The target was a VapC toxin family PIN domain ribonuclease from Phreatobacter: MDAIDTNILVRIIIRDDEDMYRRAAAALSQGPVLVPTTVLLEAEWVLRGRYGLDRDAIADSLTAFLGLPQVETQTPDAIHSALKLMRAGIDFADALHLSTAAPARRFVTLDVPLARRAQRLATPTPVSLA

The starting binder was an antibody Fv: VH: EVQLQESGPSLVKPSQTLSLTCSVTGVSVKSYNWNWIRKFPGNKFEYMGYILVIGYVVYNPSLKSRISFTRDTSKNQFYLKLNSVTTEDTATYYCAISLDKIWGAGTTVTVSS VL: DVVMTQSPVSLPVSLGDQASISCRSSQSLEELDFGGSVHWFLQKPGQSPKLLIYKVSNRASGVPDRFSGSGSGTDFTFKISRVEAEDLGVYFCFQDTIFPYTFGGGTKLEIK

In silico complex, binder last:
């Protein structure tokens, strides 16, 4: 099973270069592929920073990509939790941190807005302001 | 051969909605990402945003919620609407397929009472 | 937004001179280079912009080899080795690495 990088994922979602899109699609068709968690984090940042997609468009695009039958992730439940938290207003990086922090008893942060939002949500790991 | 042509009013009054059309020949409007760019007096360009092949639209935050893009595949056209215009929206407007390849000729819009 | 600071604003030359135009970004563009880059356009009066250099250093199709680009990080340079009359107009750098995409303020290449 091959792992794929951020550029393959982004070319499939954005399709801003037809030749690169065809190459990326060919890589996906060779069999099961693994999307590393760090690639998902980077992909969200690229989609937001380079391409200007809003929160819901990114969440929808990543969800659709991860729903492809040949696509696997290291921690599927944590990633689905992170996408749900992102749709609820938490930045994706923080949502991933919170969703992958098991078995920690709490997630400690200096980010006041994050701590406030997380207190209103049933996050996988409790959030504490330092 | 891909060709792009912008069309619309040359004069719009403040507070009105600016509507522009990009007419496309040589490719289907549904098969590519489409962009709007404008050039203000004084050689200042602003990238306004784009629509993805899959239909999501991405807008420059500076235009806030005043702007919308749509497309019509039966007419092979891509559209811009800009609400509540002011004199600061006076510019030449360009549509483009891929920023580094093909731009339309541009259409100049003056916002004046 | 990424500010692209272009200099000089006006560049008077004699035909046959070398011309050099600088563009600096307010953020490093290499760290965010997942398919985005810096590009150079020429706009002549009454015409739409024409791409000359893409992805820092690649000449667009049909662009003469007297045009070149270089740079990385925050500093990018566009050069014409021997200016010809057809090269006169306004040159713009453009970044599509970080949304919203942004242009430099332009450099007018004109005869002394």
């Amino acid at each position: 099973m091959d792992a794929i990088d951020t550029n393959i994922l982004v070319r499939i979602i954005i399709r801003d270069d037809e030749d690169m899109y065809r190459r990326a699609a060919a890589a996906l068709s060779q069999g099961p592929v693994l999307v590393p968690t760090t690639v998902l984090l980077e992909a969200e940042w690229v989609l937001r920073g380079r391409y200007g997609l809003d929160r819901d468009a990114i969440a929808d695009s990543l969800t659709a990509f991860l729903g492809l039958p040949q696509v696997e992730t290291q921690t599927p439940d944590a990633i689905h939790s992170a996408l749900k938290l992102m749709r609820a207003g938490i930045d994706f990086a923080d949502a991933l941190h919170l969703s992958t922090a098991a078995p920690a008893r709490r997630f400690v942060t200096l980010d006041v807005p994050l701590a406030r939002r997380a207190q209103r949500l049933a996050t996988p790991t409790p959030v504490s302001l330092a | 051969e891909v060709q792009l042509q912008e069309s619309g009013p040359s004069l719009v009054k403040p507070s009105q909605t600016l509507s522009l059309t990009c007419s496309v020949t040589g490719v289907s409007v549904k098969s590519y990402n489409w962009n709007w760019i404008r050039k203000f007096p004084g050689n200042k360009f602003e990238y306004m945003g784009y629509i993805l092949v899959i239909g999501y639209v991405v807008y420059n935050p500076s235009l806030k919620s005043r702007i919308s893009f749509t497309r019509d595949t039966s007419k092979n056209q891509f559209y811009l609407k800009l609400n509540s215009v002011t004199t600061e929206d006076t510019a030449t407007y360009y549509c483009a397929i891929s920023l580094d390849k093909i731009w339309g000729a541009g259409t100049t819009v003056t916002v004046s009472s | 937004d990424v500010v692209m600071t272009q200099s000089p604003v006006s560049l008077p030359v004699s035909l046959g001179d070398q011309a050099s135009i600088s563009c600096r970004s307010s953020q490093s563009l290499e760290e965010l280079d997942f398919g985005g880059s810096v590009h150079w356009f020429l706009q002549k009066p009454g015409q739409s912009p024409k791409l000359l250099i893409y992805k820092v250093s690649n000449r667009a199709s049909g662009v003469p080899d007297r045009f070149s680009g270089s740079g990385s990080g925050t500093d990018f340079t566009f050069k014409i080795s021997r200016v010809e009359a057809e090269d006169l107009g306004v040159y713009f750098c453009f970044q599509d690495t970080i949304f919203p995409y942004t242009f430099g303020g332009g450099t007018k290449l004109e005869i002394k």

The site was mostly helical, with loops at target R15 to D17 and G52 to L53. It mixed nonpolar residues such as I14, V46 and L53 with charged ones such as R15, R50 and D60. Numbering runs sequentially along each chain, and residues without a heavy-chain or light-chain label are the target's. All structures and binding outcomes here were computed, and none was measured.

The first swap was light-chain L32->V, in CDR-L1, where leucine lay against target W45. The variant was predicted to keep its affinity, and the starting binder remained the working design. Valine made no lasting contact, which suggests that the W45 contact was worth little.

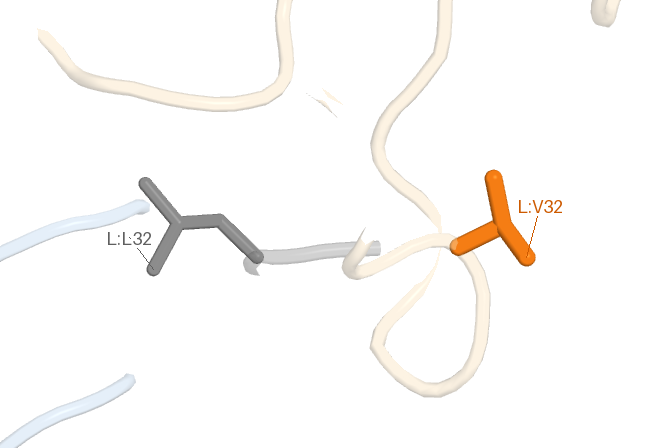
Light-chain L32->V, with no target residue near enough to draw; close-ups show old side chains in gray, new ones in orange and target residues in blue. The close-ups each come from a single predicted structure, whose polar contacts are dashed; the text follows the consensus of the predictions, so the two can differ.

Light-chain F99->I replaced a CDR-L3 ring that rested on Y51 and G52, at a position hydrogen-bonded backbone to backbone with G49. The modelled complex bound far less tightly than the working design. It could not be placed reliably, but a branched side chain may have fitted poorly where the flat ring had lain.

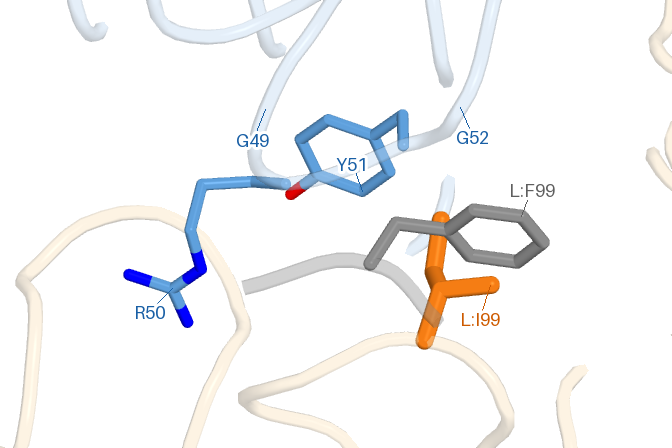
Light-chain F99->I beside target G49, R50, Y51 and G52.

Heavy-chain Y32->H changed a CDR-H1 residue with no persistent target contact. This variant outperformed the working design in predicted binding and replaced it. Histidine made no persistent contact either, so the contacts did not explain the gain.

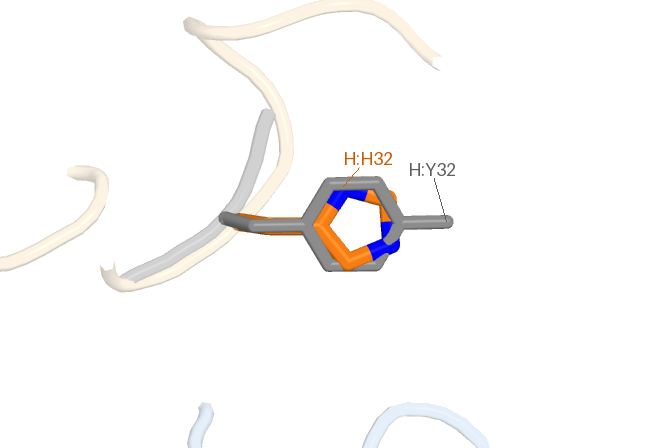
Heavy-chain Y32->H, with no target residue in drawing range.

Heavy-chain S98->G removed a CDR-H3 side chain that also had no steady hold on the target. This form was expected to grip about as tightly and was not kept. Glycine likewise stayed clear, so there was apparently little to lose.

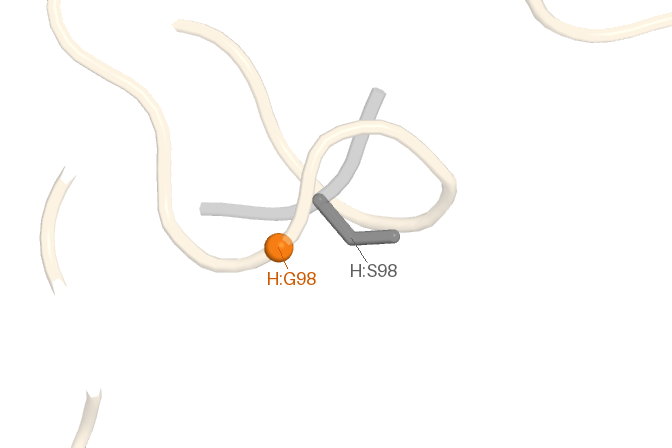
Heavy-chain S98->G, with no target residue nearby to show.

Light-chain F34->M altered a CDR-L1 residue that touched T6, N7, E42 and V46 and hydrogen-bonded to R50 through its backbone. The swap was a predicted upgrade and was carried forward. Methionine retained N7, V46 and the R50 bond and added a backbone hydrogen bond to R11, while heavy-chain Y56 gained packing against D60. The flexible side chain may have let the loop settle nearer R11.

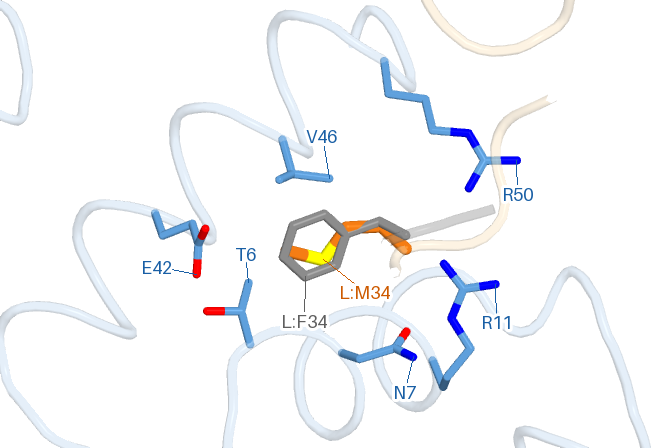
Light-chain F34->M among target T6, N7, R11, E42, V46 and R50.

The next variant combined light-chain L32->H/D96->Y/F99->M. The leucine had grazed W45, the aspartate had held R50 by a salt bridge and a backbone hydrogen bond, and the phenylalanine had covered Y51 and G52. The variant was predicted to lose much of its affinity and was dropped. No dependable pose emerged. Removing the ring was a plausible cause, given the isoleucine result, but the swaps could not be separated.

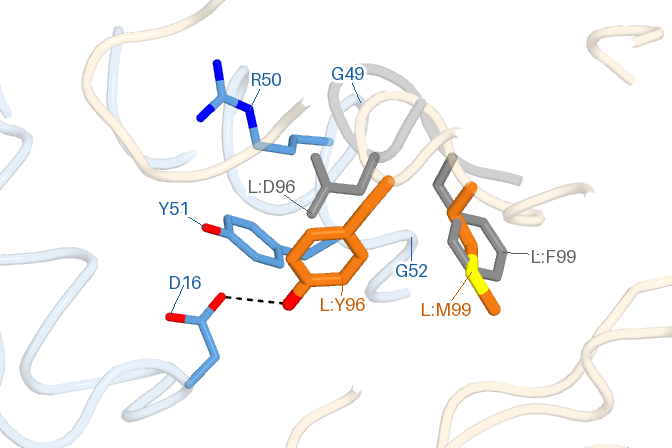
Light-chain D96->Y/F99->M near target D16 and G49 to G52.

Heavy-chain Y56->N shortened a CDR-H2 residue that leaned on A57 and D60 and hydrogen-bonded to the latter. The computed complex bound about as tightly as the working design, which stayed unchanged. Asparagine only brushed A57, so the tyrosine's ring and hydrogen bond seemed dispensable.

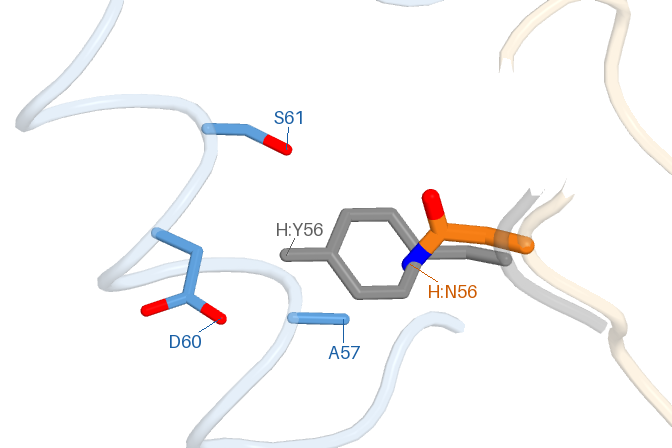
Heavy-chain Y56->N opposite target A57, D60 and S61.

Heavy-chain S31->D put a negative charge at a CDR-H1 position with no regular target contact. The variant surpassed the working design in predicted binding and took its place. Aspartate came just within reach of R15. Attraction between opposite charges may have helped, although no salt bridge appeared.

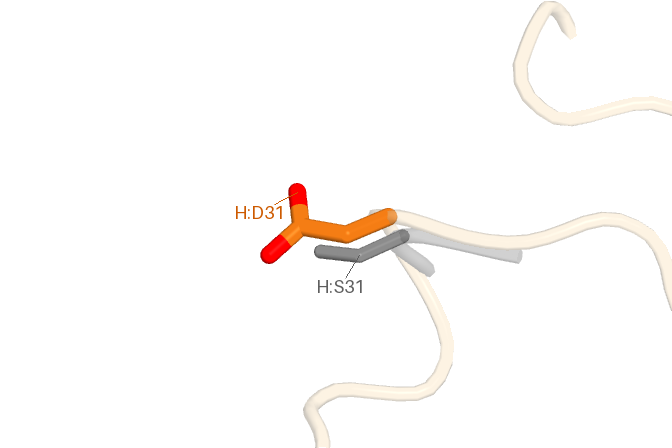
Heavy-chain S31->D, with no target residue close enough to appear.

Heavy-chain Y56->R came together with light-chain I98->Y. The old tyrosine had engaged A57 and D60, and the isoleucine, in CDR-L3, had skimmed G49 and R50. This form was modelled to grip more tightly and became the working design. Arginine lay on A57, and the new tyrosine touched as lightly as the isoleucine had. Light-chain M34 gained W45, G49 and R50 but lost T6, and heavy-chain L52 lost L53. A positive charge near D60 could have helped, but neither swap was tested alone.

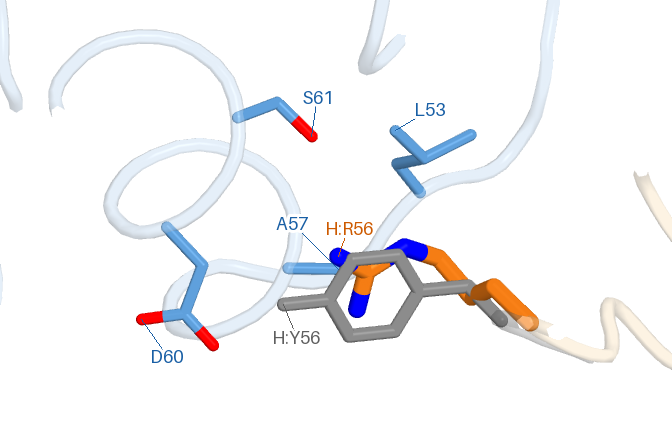
Heavy-chain Y56->R near target L53, A57, D60 and S61.

Heavy-chain V58->P was joined with light-chain G36->S/F99->W. The valine had sat against G52, the glycine had grazed R50, and the phenylalanine had lain over Y51 and G52. The combination was a large predicted downgrade and was set aside. Proline and tryptophan preserved the old contacts, and serine made none that lasted. The pose shifted, giving heavy-chain R56 a salt bridge with D60 but taking light-chain M34 off W45, V46 and G49. The larger ring or altered backbone preferences may have moved the binder.

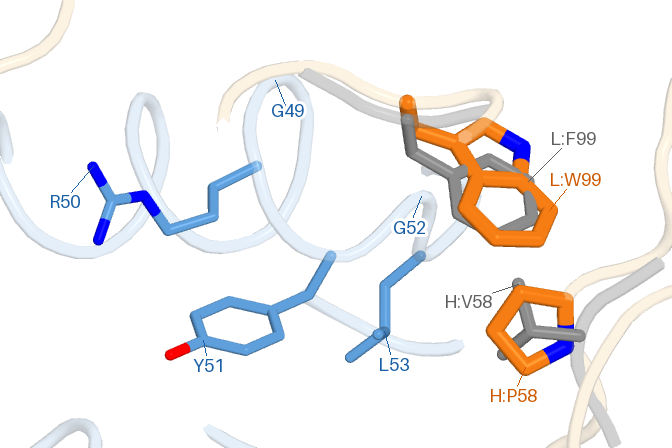
Light-chain F99->W and heavy-chain V58->P along target G49 to L53.

Another variant paired heavy-chain V53->P with light-chain D33->L/D96->G. The valine had only brushed R15 and light-chain D33 had only brushed W45, whereas light-chain D96 had formed the salt bridge with R50. The variant gained predicted affinity, and all three swaps were kept. In a shifted pose, proline nestled against I13 and I14, and leucine met T6, E42 and V46 while its backbone hydrogen-bonded to N7. Glycine hardly reached R50, and light-chain M34 left W45 and V46. Heavy-chain D31, H32 and N33 gathered around R15, though the last lost a hydrogen bond to its backbone. New nonpolar packing, with an acid no longer near E42, plausibly outweighed the lost salt bridge, but no single swap could be credited.

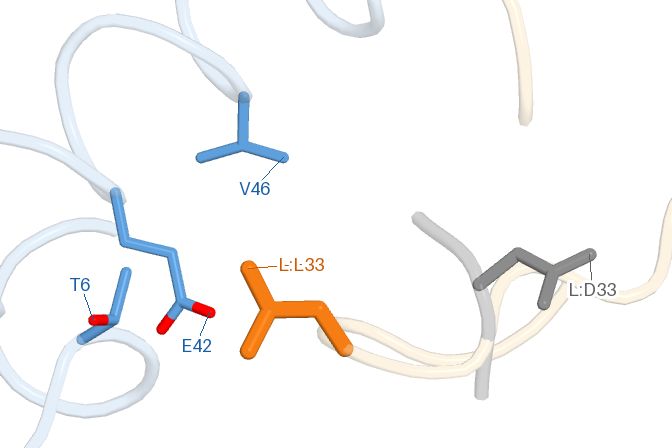
Light-chain D33->L beside target T6, E42 and V46, with the old binder overlaid on the new pose.

Heavy-chain P53->I/I54->L was tried with light-chain G96->V. The proline had contacted I13 and I14, the isoleucine D60 and S61, and the glycine only the edge of R50. The complex was predicted to bind less tightly, so the working design stood. The new isoleucine met R15 instead, leucine moved to A64, and valine still scarcely touched R50. Heavy-chain L52 lost I14, and heavy-chain N33 lost R15 and D16. The fit of CDR-H2 probably depended on shape as well as hydrophobicity.

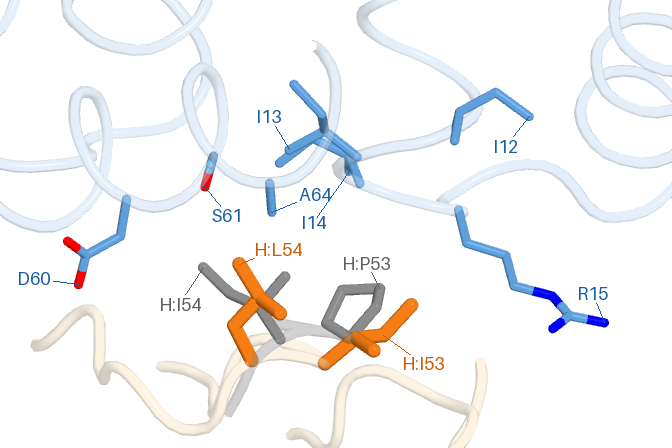
Heavy-chain P53->I/I54->L among target I12 to R15, D60, S61 and A64.

Heavy-chain L52->H placed a polar ring where leucine had bridged I14 and L53. This variant fell far short of the working design in predicted binding. Histidine kept I14 and hydrogen-bonded to the backbone of I13 and I14, but it lost L53, and the CDR-H1 hold on R15 loosened. New hydrogen bonds, here and elsewhere, apparently did not repay putting a polar group into a nonpolar patch.

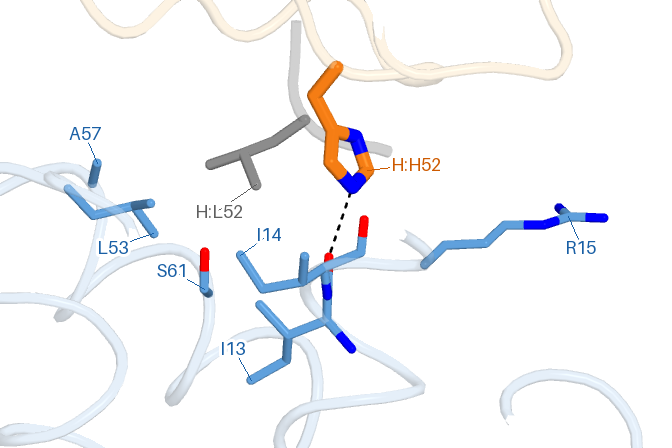
Heavy-chain L52->H near target I13, I14, R15, L53, A57 and S61.

Heavy-chain I54->P changed the residue lying against D60 and S61. This form was expected to grip far less tightly and was not adopted. Proline made no sustained contact, heavy-chain H32 and N33 lost their packing on R15, and the latter also lost its hydrogen bond to I14. Consecutive prolines may have distorted the loop as well as removing its reach to the helix.

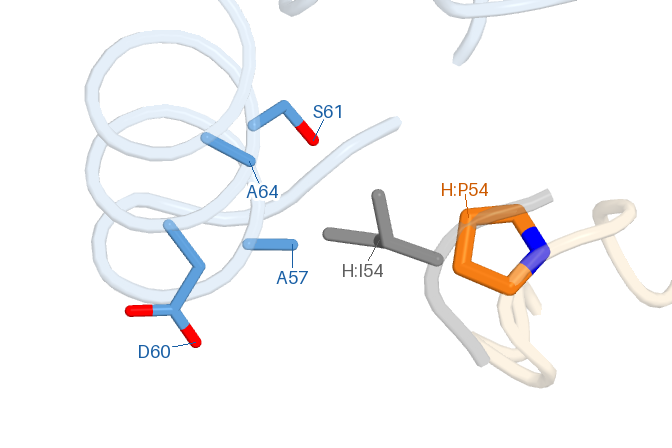
Heavy-chain I54->P opposite target A57, D60, S61 and A64.

Heavy-chain L52->V trimmed the side chain that spanned I14 and L53. The swap was neutral for predicted binding, and leucine stayed. Valine touched only I14, and heavy-chain P53 traded I13 for R15. Since valine also gave up L53, histidine's penalty more likely arose from its polarity or bulk than from that missing contact.

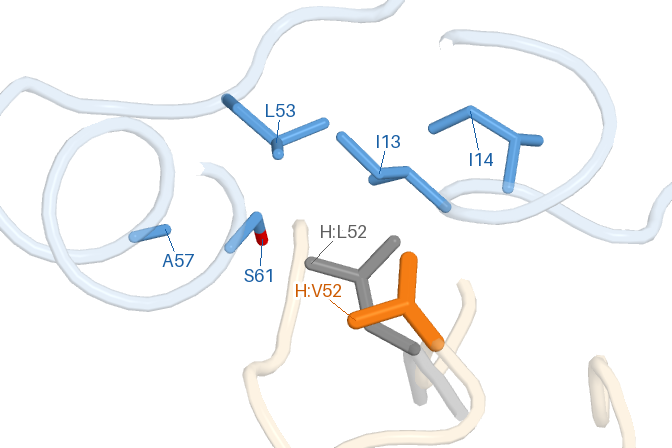
Heavy-chain L52->V near target I13, I14, L53, A57 and S61.

Heavy-chain D100->R reversed a CDR-H3 charge that had sat close to the similarly charged D17. The variant was predicted to keep about the same affinity and was not carried forward. Arginine formed a salt bridge with D17, while heavy-chain K101 lost contact with E18. That loss, or screening by water, may have cancelled the benefit.

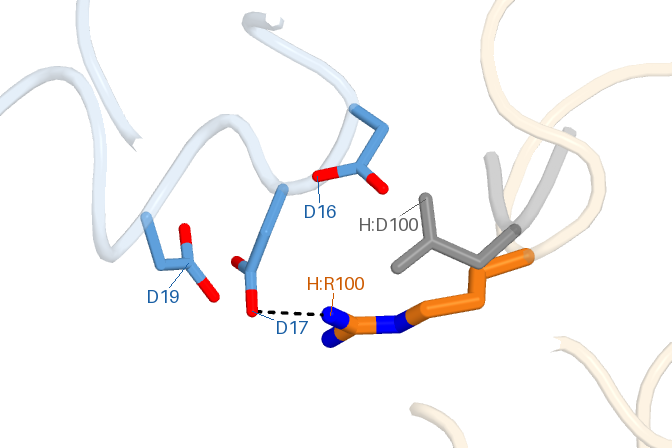
Heavy-chain D100->R beside target D16, D17 and D19.

The best design carried heavy-chain S31->D/Y32->H/V53->P/Y56->R and light-chain D33->L/F34->M/D96->G/I98->Y. It had a confidently modelled interface and was predicted to bind far better than the start: VH: EVQLQESGPSLVKPSQTLSLTCSVTGVSVKDHNWNWIRKFPGNKFEYMGYILPIGRVVYNPSLKSRISFTRDTSKNQFYLKLNSVTTEDTATYYCAISLDKIWGAGTTVTVSS VL: DVVMTQSPVSLPVSLGDQASISCRSSQSLEELLMGGSVHWFLQKPGQSPKLLIYKVSNRASGVPDRFSGSGSGTDFTFKISRVEAEDLGVYFCFQGTYFPYTFGGGTKLEIK

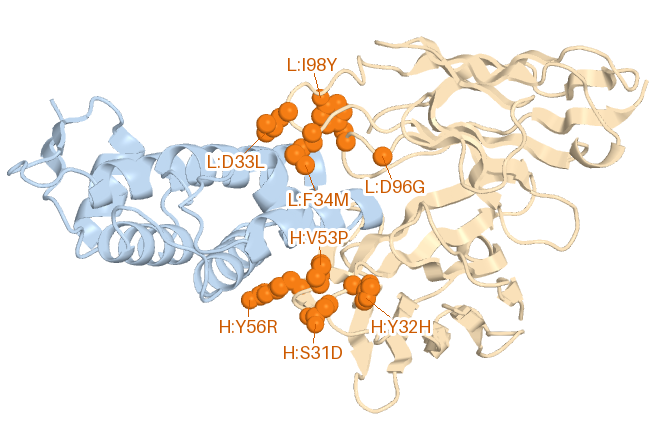
The final complex, with the target in pale blue, the binder in pale orange and the changed side chains as orange spheres.

On this target, the predictions favored phenylalanine at light-chain 99, over Y51 and G52; every variant that replaced it fared far worse, though only isoleucine was tested alone. They favored flexible methionine at light-chain 34, near N7, V10 and R11, and the best design placed leucine at light-chain 33 against V46. Target R50 was held by backbone hydrogen bonds and a salt bridge from light-chain E31, without an acid at light-chain 96.

In the heavy chain, the predictions favored leucine or valine at 52 against I14, proline at 53 and isoleucine at 54, with aspartate at 31 and histidine at 32 near R15. Position 56 was tolerant, and its arginine paired with D60 in the final model. The swaps to avoid were a polar ring at heavy-chain 52, proline at heavy-chain 54 and removal of the light-chain 99 ring. An added hydrogen bond or salt bridge was not in itself enough to improve predicted binding.